The starting design is a 66-residue minibinder that lays two helices against a helical surface of its target, an archaeal PaREP1/PaREP8 family protein from Pyrobaculum, possibly a single domain of it.

Target sequence: MNCLVELAAYRARYLYPKGVEPVDAYLLFREFYRQLGTPLRAVIEFKVRKIGKRPSDFLERPWLFLRYMEEALGSHNAELLVSLFADFAKKHGVPPNVATEALRSEEGWKKLAQLLRNNGAG

Starting design: MDKKQRRLYLKLAFSLFIQFLREVIEEMKKKKEKTGKEPELSEEVKEIIRMNPTFLVKAFIEELLQ

Predicted structure:
Amino acid sequence: MNCLVELAAYRARYLYPKGVEPVDAYLLFREFYRQLGTPLRAVIEFKVRKIGKRPSDFLERPWLFLRYMEEALGSHNAELLVSLFADFAKKHGVPPNVATEALRSEEGWKKLAQLLRNNGAG
Amino acid sequence: MDKKQRRLYLKLAFSLFIQFLREVIEEMKKKKEKTGKEPELSEEVKEIIRMNPTFLVKAFIEELLQ
Repeated sequence: MNCLVELAAYRARYLYPKGVEPVDAYLLFREFYRQLGTPLRAVIEFKVRKIGKRPSDFLERPWLFLRYMEEALGSHNAELLVSLFADFAKKHGVPPNVATEALRSEEGWKKLAQLLRNNGAG
Repeated sequence: MDKKQRRLYLKLAFSLFIQFLREVIEEMKKKKEKTGKEPELSEEVKEIIRMNPTFLVKAFIEELLQ
């Protein structure tokens, strides 16, 4: 286990009550992606690699996600994924349009990140 | 997950798996035509084929029992 990861998890768990802890945009997206489950992630990642791209690209830069999903899975499945993210993000106080744009462009991603920073400061 | 989210999730999961199977079948047909031999499925593809049907059936049954 990485000691720095353990310390970060400890700080998040004990300094911020569950459900009200500050949520940065990367944690929000990665938790969404994790919650898709292994069977579905396996299909997504296989198809991303099949088009010559790396799943790590959108995990590190989530504003690439929509275009990766459109190319790998087609527009219909990409829209379903974005809708699932928007529904997930809504539970954390994110308007659906902000969530959608966050996965479409770096400008949209920065807006999401700012919104979550402001909510966490409150 | 609320009922609307579960239905959206199931729709996505079925759509992706069916799309995946169609593509695998087409690739196998092309390889067979090109090489004249029955192609082998990769271990990754085999794993996806094993994981997804069970997962999808279980999720669908759970949705019906709501």

The binder's first helix runs from a hydrophobic patch around target Leu40, Leu80 and Leu84, past Asn77, to salt bridges with Lys47 and Lys50. Its second helix covers target Pro39, Ala42, Val43 and Phe46. All structures and effects on binding described here are computed predictions, not measurements. Each variant is made from, and compared with, the best design so far, called the reference.

## Variant 1: L12Y

L12Y makes predicted binding much weaker. Binder Leu12 nestles among target Leu40, Asn77, Leu80 and Leu81, whereas the tyrosine variant has no reliable placement on the target. A rigid ring with a hydroxyl is probably too large and polar for this site.

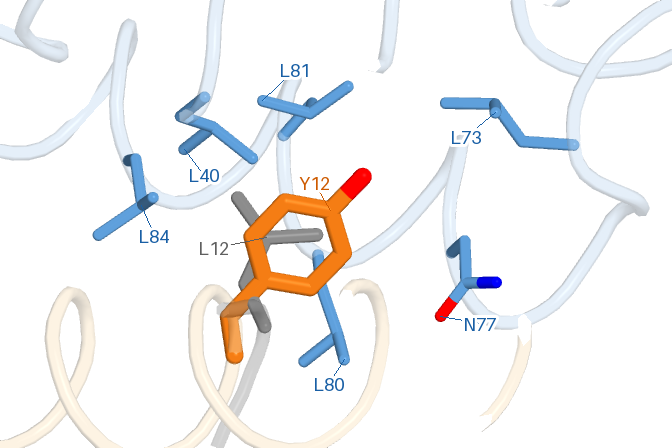
L12Y near target Leu40, Asn77, Leu80 and Leu81, with the old side chain gray, the new one orange and target residues blue. Each close-up shows one of several predicted models, with close polar atoms joined by dashes; the text counts only contacts that most of the models share.

## Variant 2: S15P

Compared with the reference, S15P produces much looser binding in the model. Binder Ser15 hydrogen-bonds to target Asn77, while proline makes no lasting contact. Lacking a backbone amide hydrogen, proline may also distort the helix, which would explain why binder Gln5, Leu8 and Tyr9 each lose a contact.

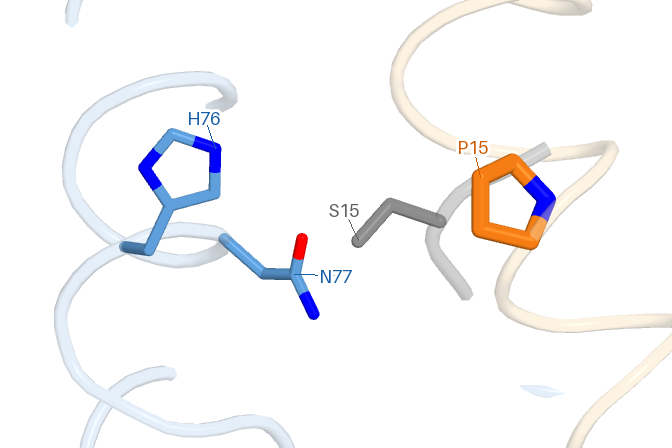
S15P beside target His76 and Asn77.

## Variant 3: L16Q+F20W+E23K

The predicted consequence of L16Q+F20W+E23K is a large loss of binding. In the reference, Leu16 touches target Leu40, Ile44, Leu73 and Asn77, Phe20 rests on target Phe46, and Glu23 pairs with target Lys47 and Lys50. The variant cannot be placed with confidence. Buried polarity, extra bulk and charge repulsion could each contribute.

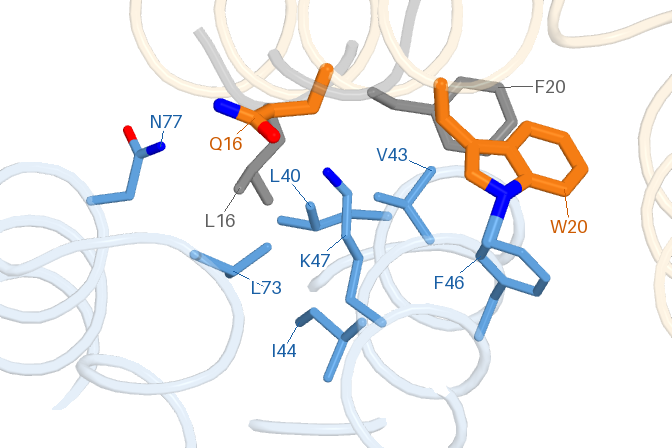
L16Q and F20W among target Leu40, Ile44, Phe46 and Leu73.

## Variant 4: Q19M

The edit Q19M leaves expected binding about the same. Binder Gln19 hydrogen-bonds to target Lys47, Asn77 and the backbone of Leu73. Methionine gives up these bonds but lies against Lys47 and Leu73, so nonpolar contact appears to compensate. The reference keeps glutamine.

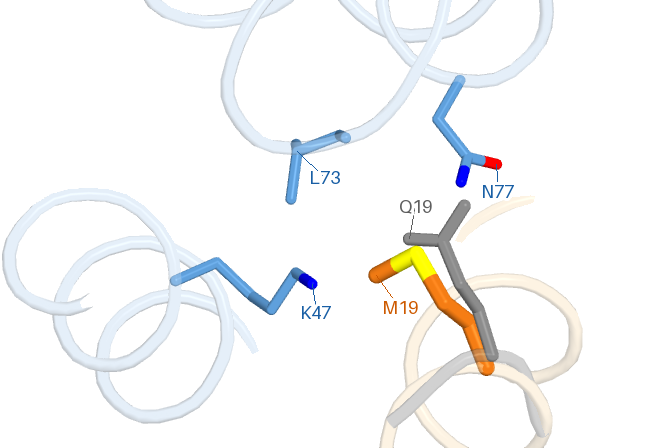
Q19M with target Lys47, Leu73 and Asn77.

## Variant 5: Y9F

The verdict on Y9F is essentially unchanged predicted binding. Removing the hydroxyl costs a hydrogen bond to the backbone of target Leu36, but the ring still meets target Leu36, Leu40 and Leu84. That bond seems dispensable, although the reference retains tyrosine.

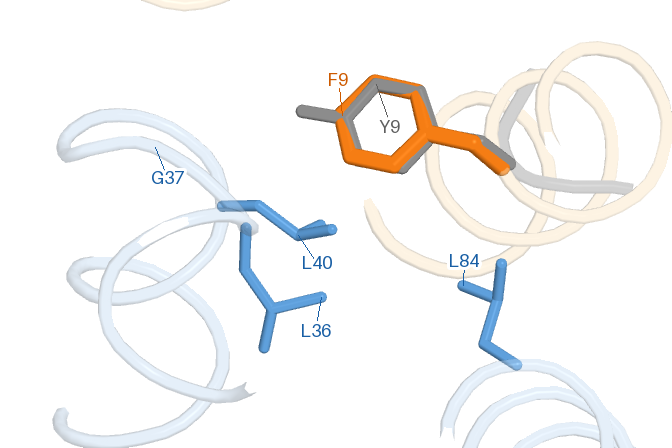
Y9F against target Leu36, Leu40 and Leu84.

## Variant 6: L8V+K11P+E23K

L8V+K11P+E23K makes modelled binding far weaker. Binder Val8 touches target Leu80 and Leu84, where leucine touched Ser83 and Leu84. Pro11 loses the lysine's contact with target Leu80, and Lys23 forfeits both salt bridges. A proline within the helix and a positive charge facing lysines are both plausible causes.

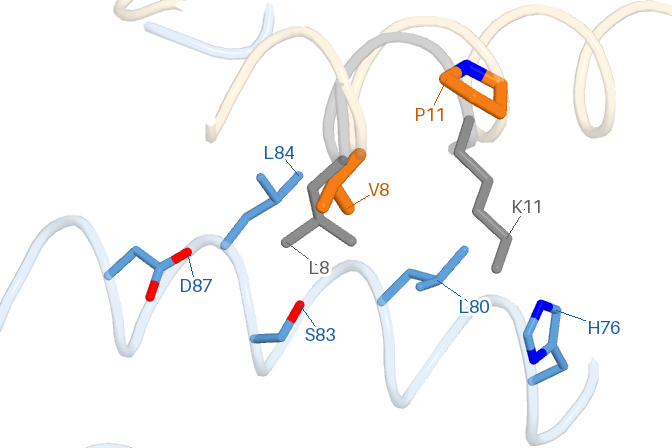
L8V and K11P near target Leu80, Ser83 and Leu84.

## Variant 7: L8Y+L16N+N52T

Relative to the reference, L8Y+L16N+N52T is predicted to bind much more loosely, and no dependable complex emerges. The edits enlarge binder position 8, put an amide among mostly nonpolar neighbors at 16, and replace Asn52, which hydrogen-bonds to the backbone of target Pro39. Their effects cannot be separated.

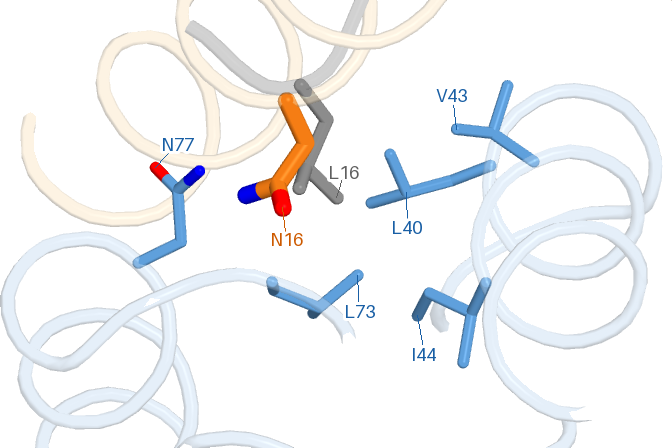
L16N, with the variant laid onto the earlier design's pose, near target Leu40, Ile44, Leu73 and Asn77.

## Variant 8: L8F+K11E+F55R

For L8F+K11E+F55R, the computed result is a loss of binding. Binder Phe8 adds a contact with target Leu80, and Glu11 gains a hydrogen bond to target His76. However, Arg55 abandons the phenylalanine's contact with target Pro39, and binder Gln19 and Ile48 also lose contacts. These losses may outweigh the gains, though no single edit can be blamed.

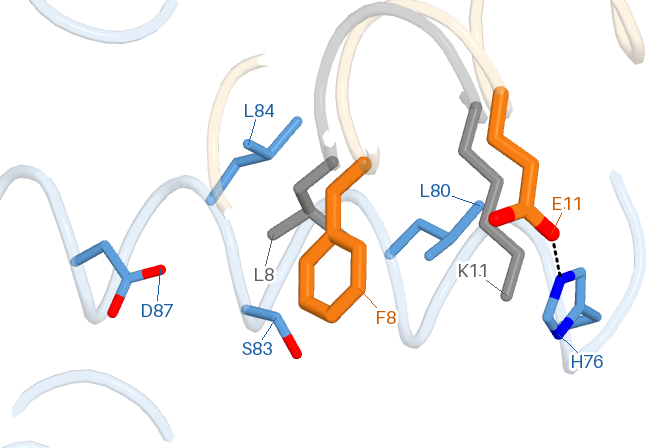
L8F and K11E beside target His76, Leu80, Ser83 and Leu84.

## Variant 9: F20N

With F20N, predicted binding declines sharply. Asparagine hydrogen-bonds to target Lys47 but no longer covers target Phe46, and the salt bridge from binder Glu44 to target Arg49 disappears. A polar bond seems a poor substitute for hydrophobic contact here.

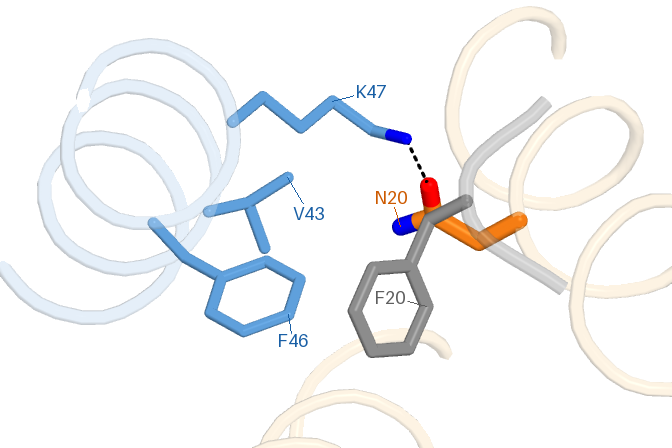
F20N with target Val43, Phe46 and Lys47.

## Variant 10: V45Y

The verdict on V45Y is reduced binding in the model. Both valine and tyrosine touch target Phe46, so the contacts do not explain the result.

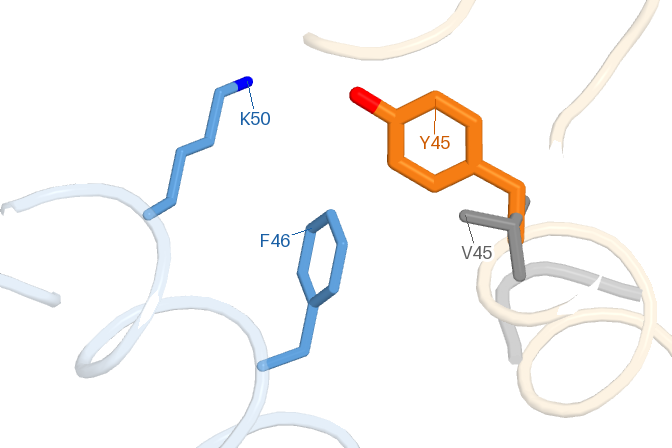
V45Y near target Phe46 and Lys50.

## Variant 11: L16A

L16A makes predicted binding stronger, and this variant becomes the reference. Leucine pressed against target Leu40, Ile44, Leu73 and Asn77, while alanine only grazes Leu40, Val43, Lys47, Leu73 and Asn77. Leucine may have crowded the site, and alanine, which favors helices, could relieve that without adding polarity.

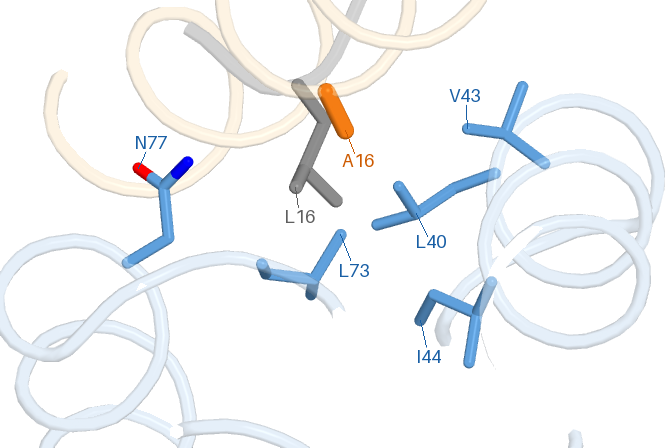
L16A among target Leu40, Val43, Ile44, Leu73 and Asn77.

## Variant 12: S15Y+A16L+I48W

Compared with the new reference, S15Y+A16L+I48W produces far looser predicted binding, with no trustworthy placement. Binder Ser15 had bonded to target Asn77, Ala16 had fitted with little contact, and Ile48 had rested on target Ala42 and Phe46. All three side chains grow, so crowding is a reasonable guess.

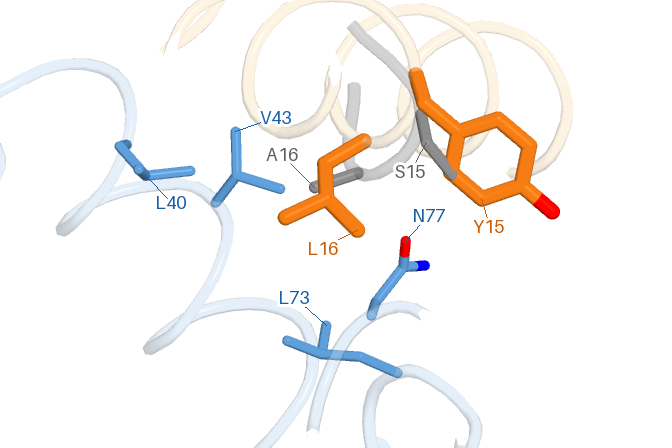
A16L and S15Y near target Leu40, Val43, Leu73 and Asn77.

## Variant 13: F20L

The expected consequence of F20L is no appreciable difference in binding. Leucine preserves the contact with target Phe46 and adds one with target Val43, suggesting that an aromatic ring is not required. The reference keeps phenylalanine.

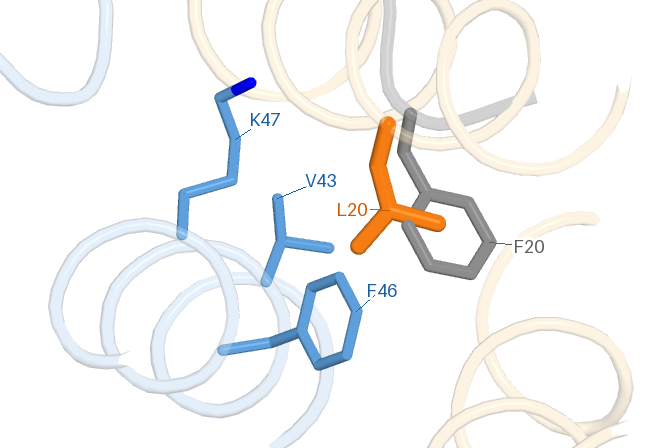
F20L, with the old binder laid onto the new pose, beside target Val43, Phe46 and Lys47.

## Variant 14: F20Y

When the edit is F20Y, modelled binding declines steeply. Tyrosine still meets target Phe46 and also reaches target Val43 and Lys47, so lost contact is not the explanation. Its hydroxyl may be cramped or costly to bury, consistent with a site that accepts leucine but disfavors asparagine.

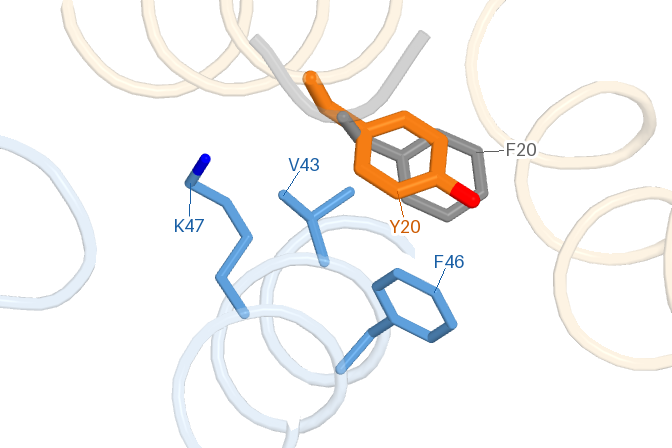
F20Y against target Val43, Phe46 and Lys47.

## Variant 15: F20G

The verdict on F20G is greatly reduced predicted binding, and the binder's position becomes uncertain. Glycine has no side chain to cover target Phe46, and its flexibility may also weaken the helix.

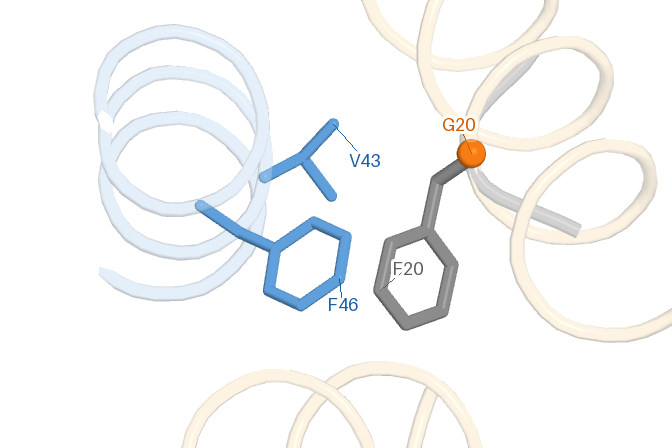
F20G, with the variant laid onto the earlier design's pose, near target Val43 and Phe46.

## Variant 16: K11S+A16L+M51H

K11S+A16L+M51H makes computed binding weaker. Binder Ser11 loses the lysine's contact with target Leu80, and His51 loses the methionine's contacts with target Thr38, Pro39 and Ala42. Leu16 regains its original neighbors. Since this reverses a favorable edit, the decline need not come from the other two.

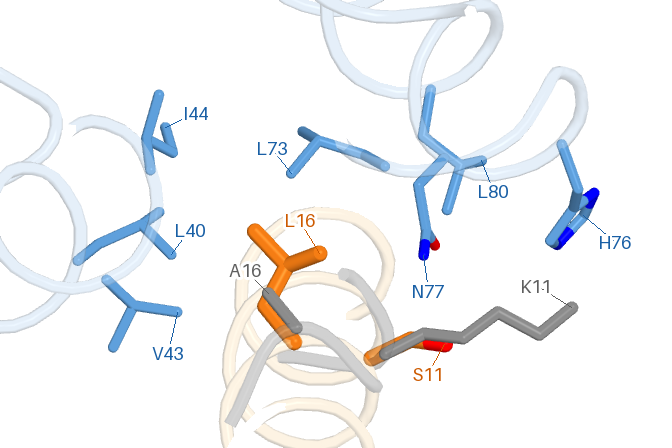
A16L and K11S among target Leu40, Ile44, Leu73, Asn77 and Leu80.

## Variant 17: L8A+R22E+L41P

Against the reference, L8A+R22E+L41P produces tighter predicted binding, and all three edits are carried forward. Binder Leu8 only brushed target Leu80 and Ser83, and alanine similarly brushes Leu80 and Leu84, while binder Lys11 leaves Leu80. Binder positions 22 and 41 make no sustained target contact before or after. The contacts do not account for the gain. Proline might stiffen the binder loop at position 41, but no edit is tested alone.

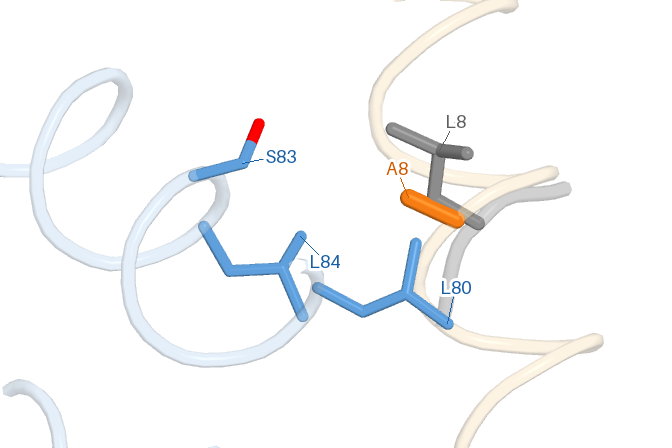
L8A beside target Leu80, Ser83 and Leu84.

## What the target favors

The best design overall is variant 17, which carries L8A+L16A+R22E+L41P. It is predicted to bind far better than the starting design, with a confidently modelled interface.

Final design: MDKKQRRAYLKLAFSAFIQFLEEVIEEMKKKKEKTGKEPEPSEEVKEIIRMNPTFLVKAFIEELLQ

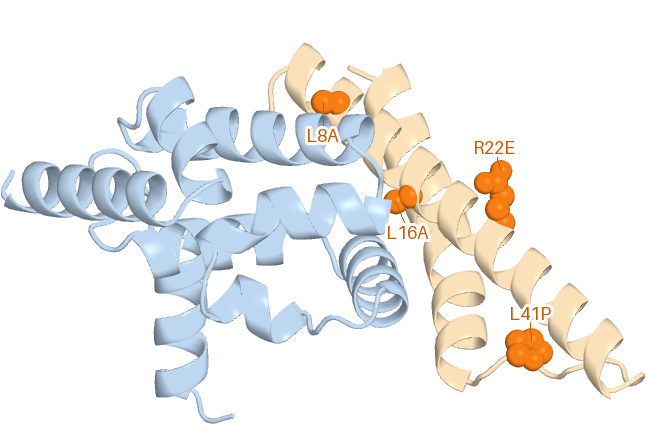
The final complex, with the target pale blue, the binder pale orange and side chains that differ from the start shown as orange spheres.

The predictions favor a hydrophobic core with side chains of the right size. Leucine at binder position 12 fits among target Leu40, Leu80 and Leu81, and either tyrosine or phenylalanine serves at 9. Position 16 does better with alanine than leucine, and alanine is accommodated at 8. Position 20 needs a substantial nonpolar side chain, phenylalanine or leucine, against target Phe46. Binder Val24, Val45 and Ile48 surround that same ring, while Met51, Asn52 and Phe55 cover target Pro39.

Among the polar contacts, the best design keeps binder Ser15 bonded to target Asn77, Asn52 bonded to the backbone of target Pro39, and Glu23, Glu27 and Glu44 paired with target Lys47, Lys50 and Arg49, respectively. Binder position 19 accepts glutamine or methionine.

The predictions disfavor tyrosine at binder positions 12, 20 and 45, asparagine or glycine at 20, and proline at 15 within the first helix. Lysine at 23 and polar amides at 16 also look unfavorable, although that evidence comes only from combined edits.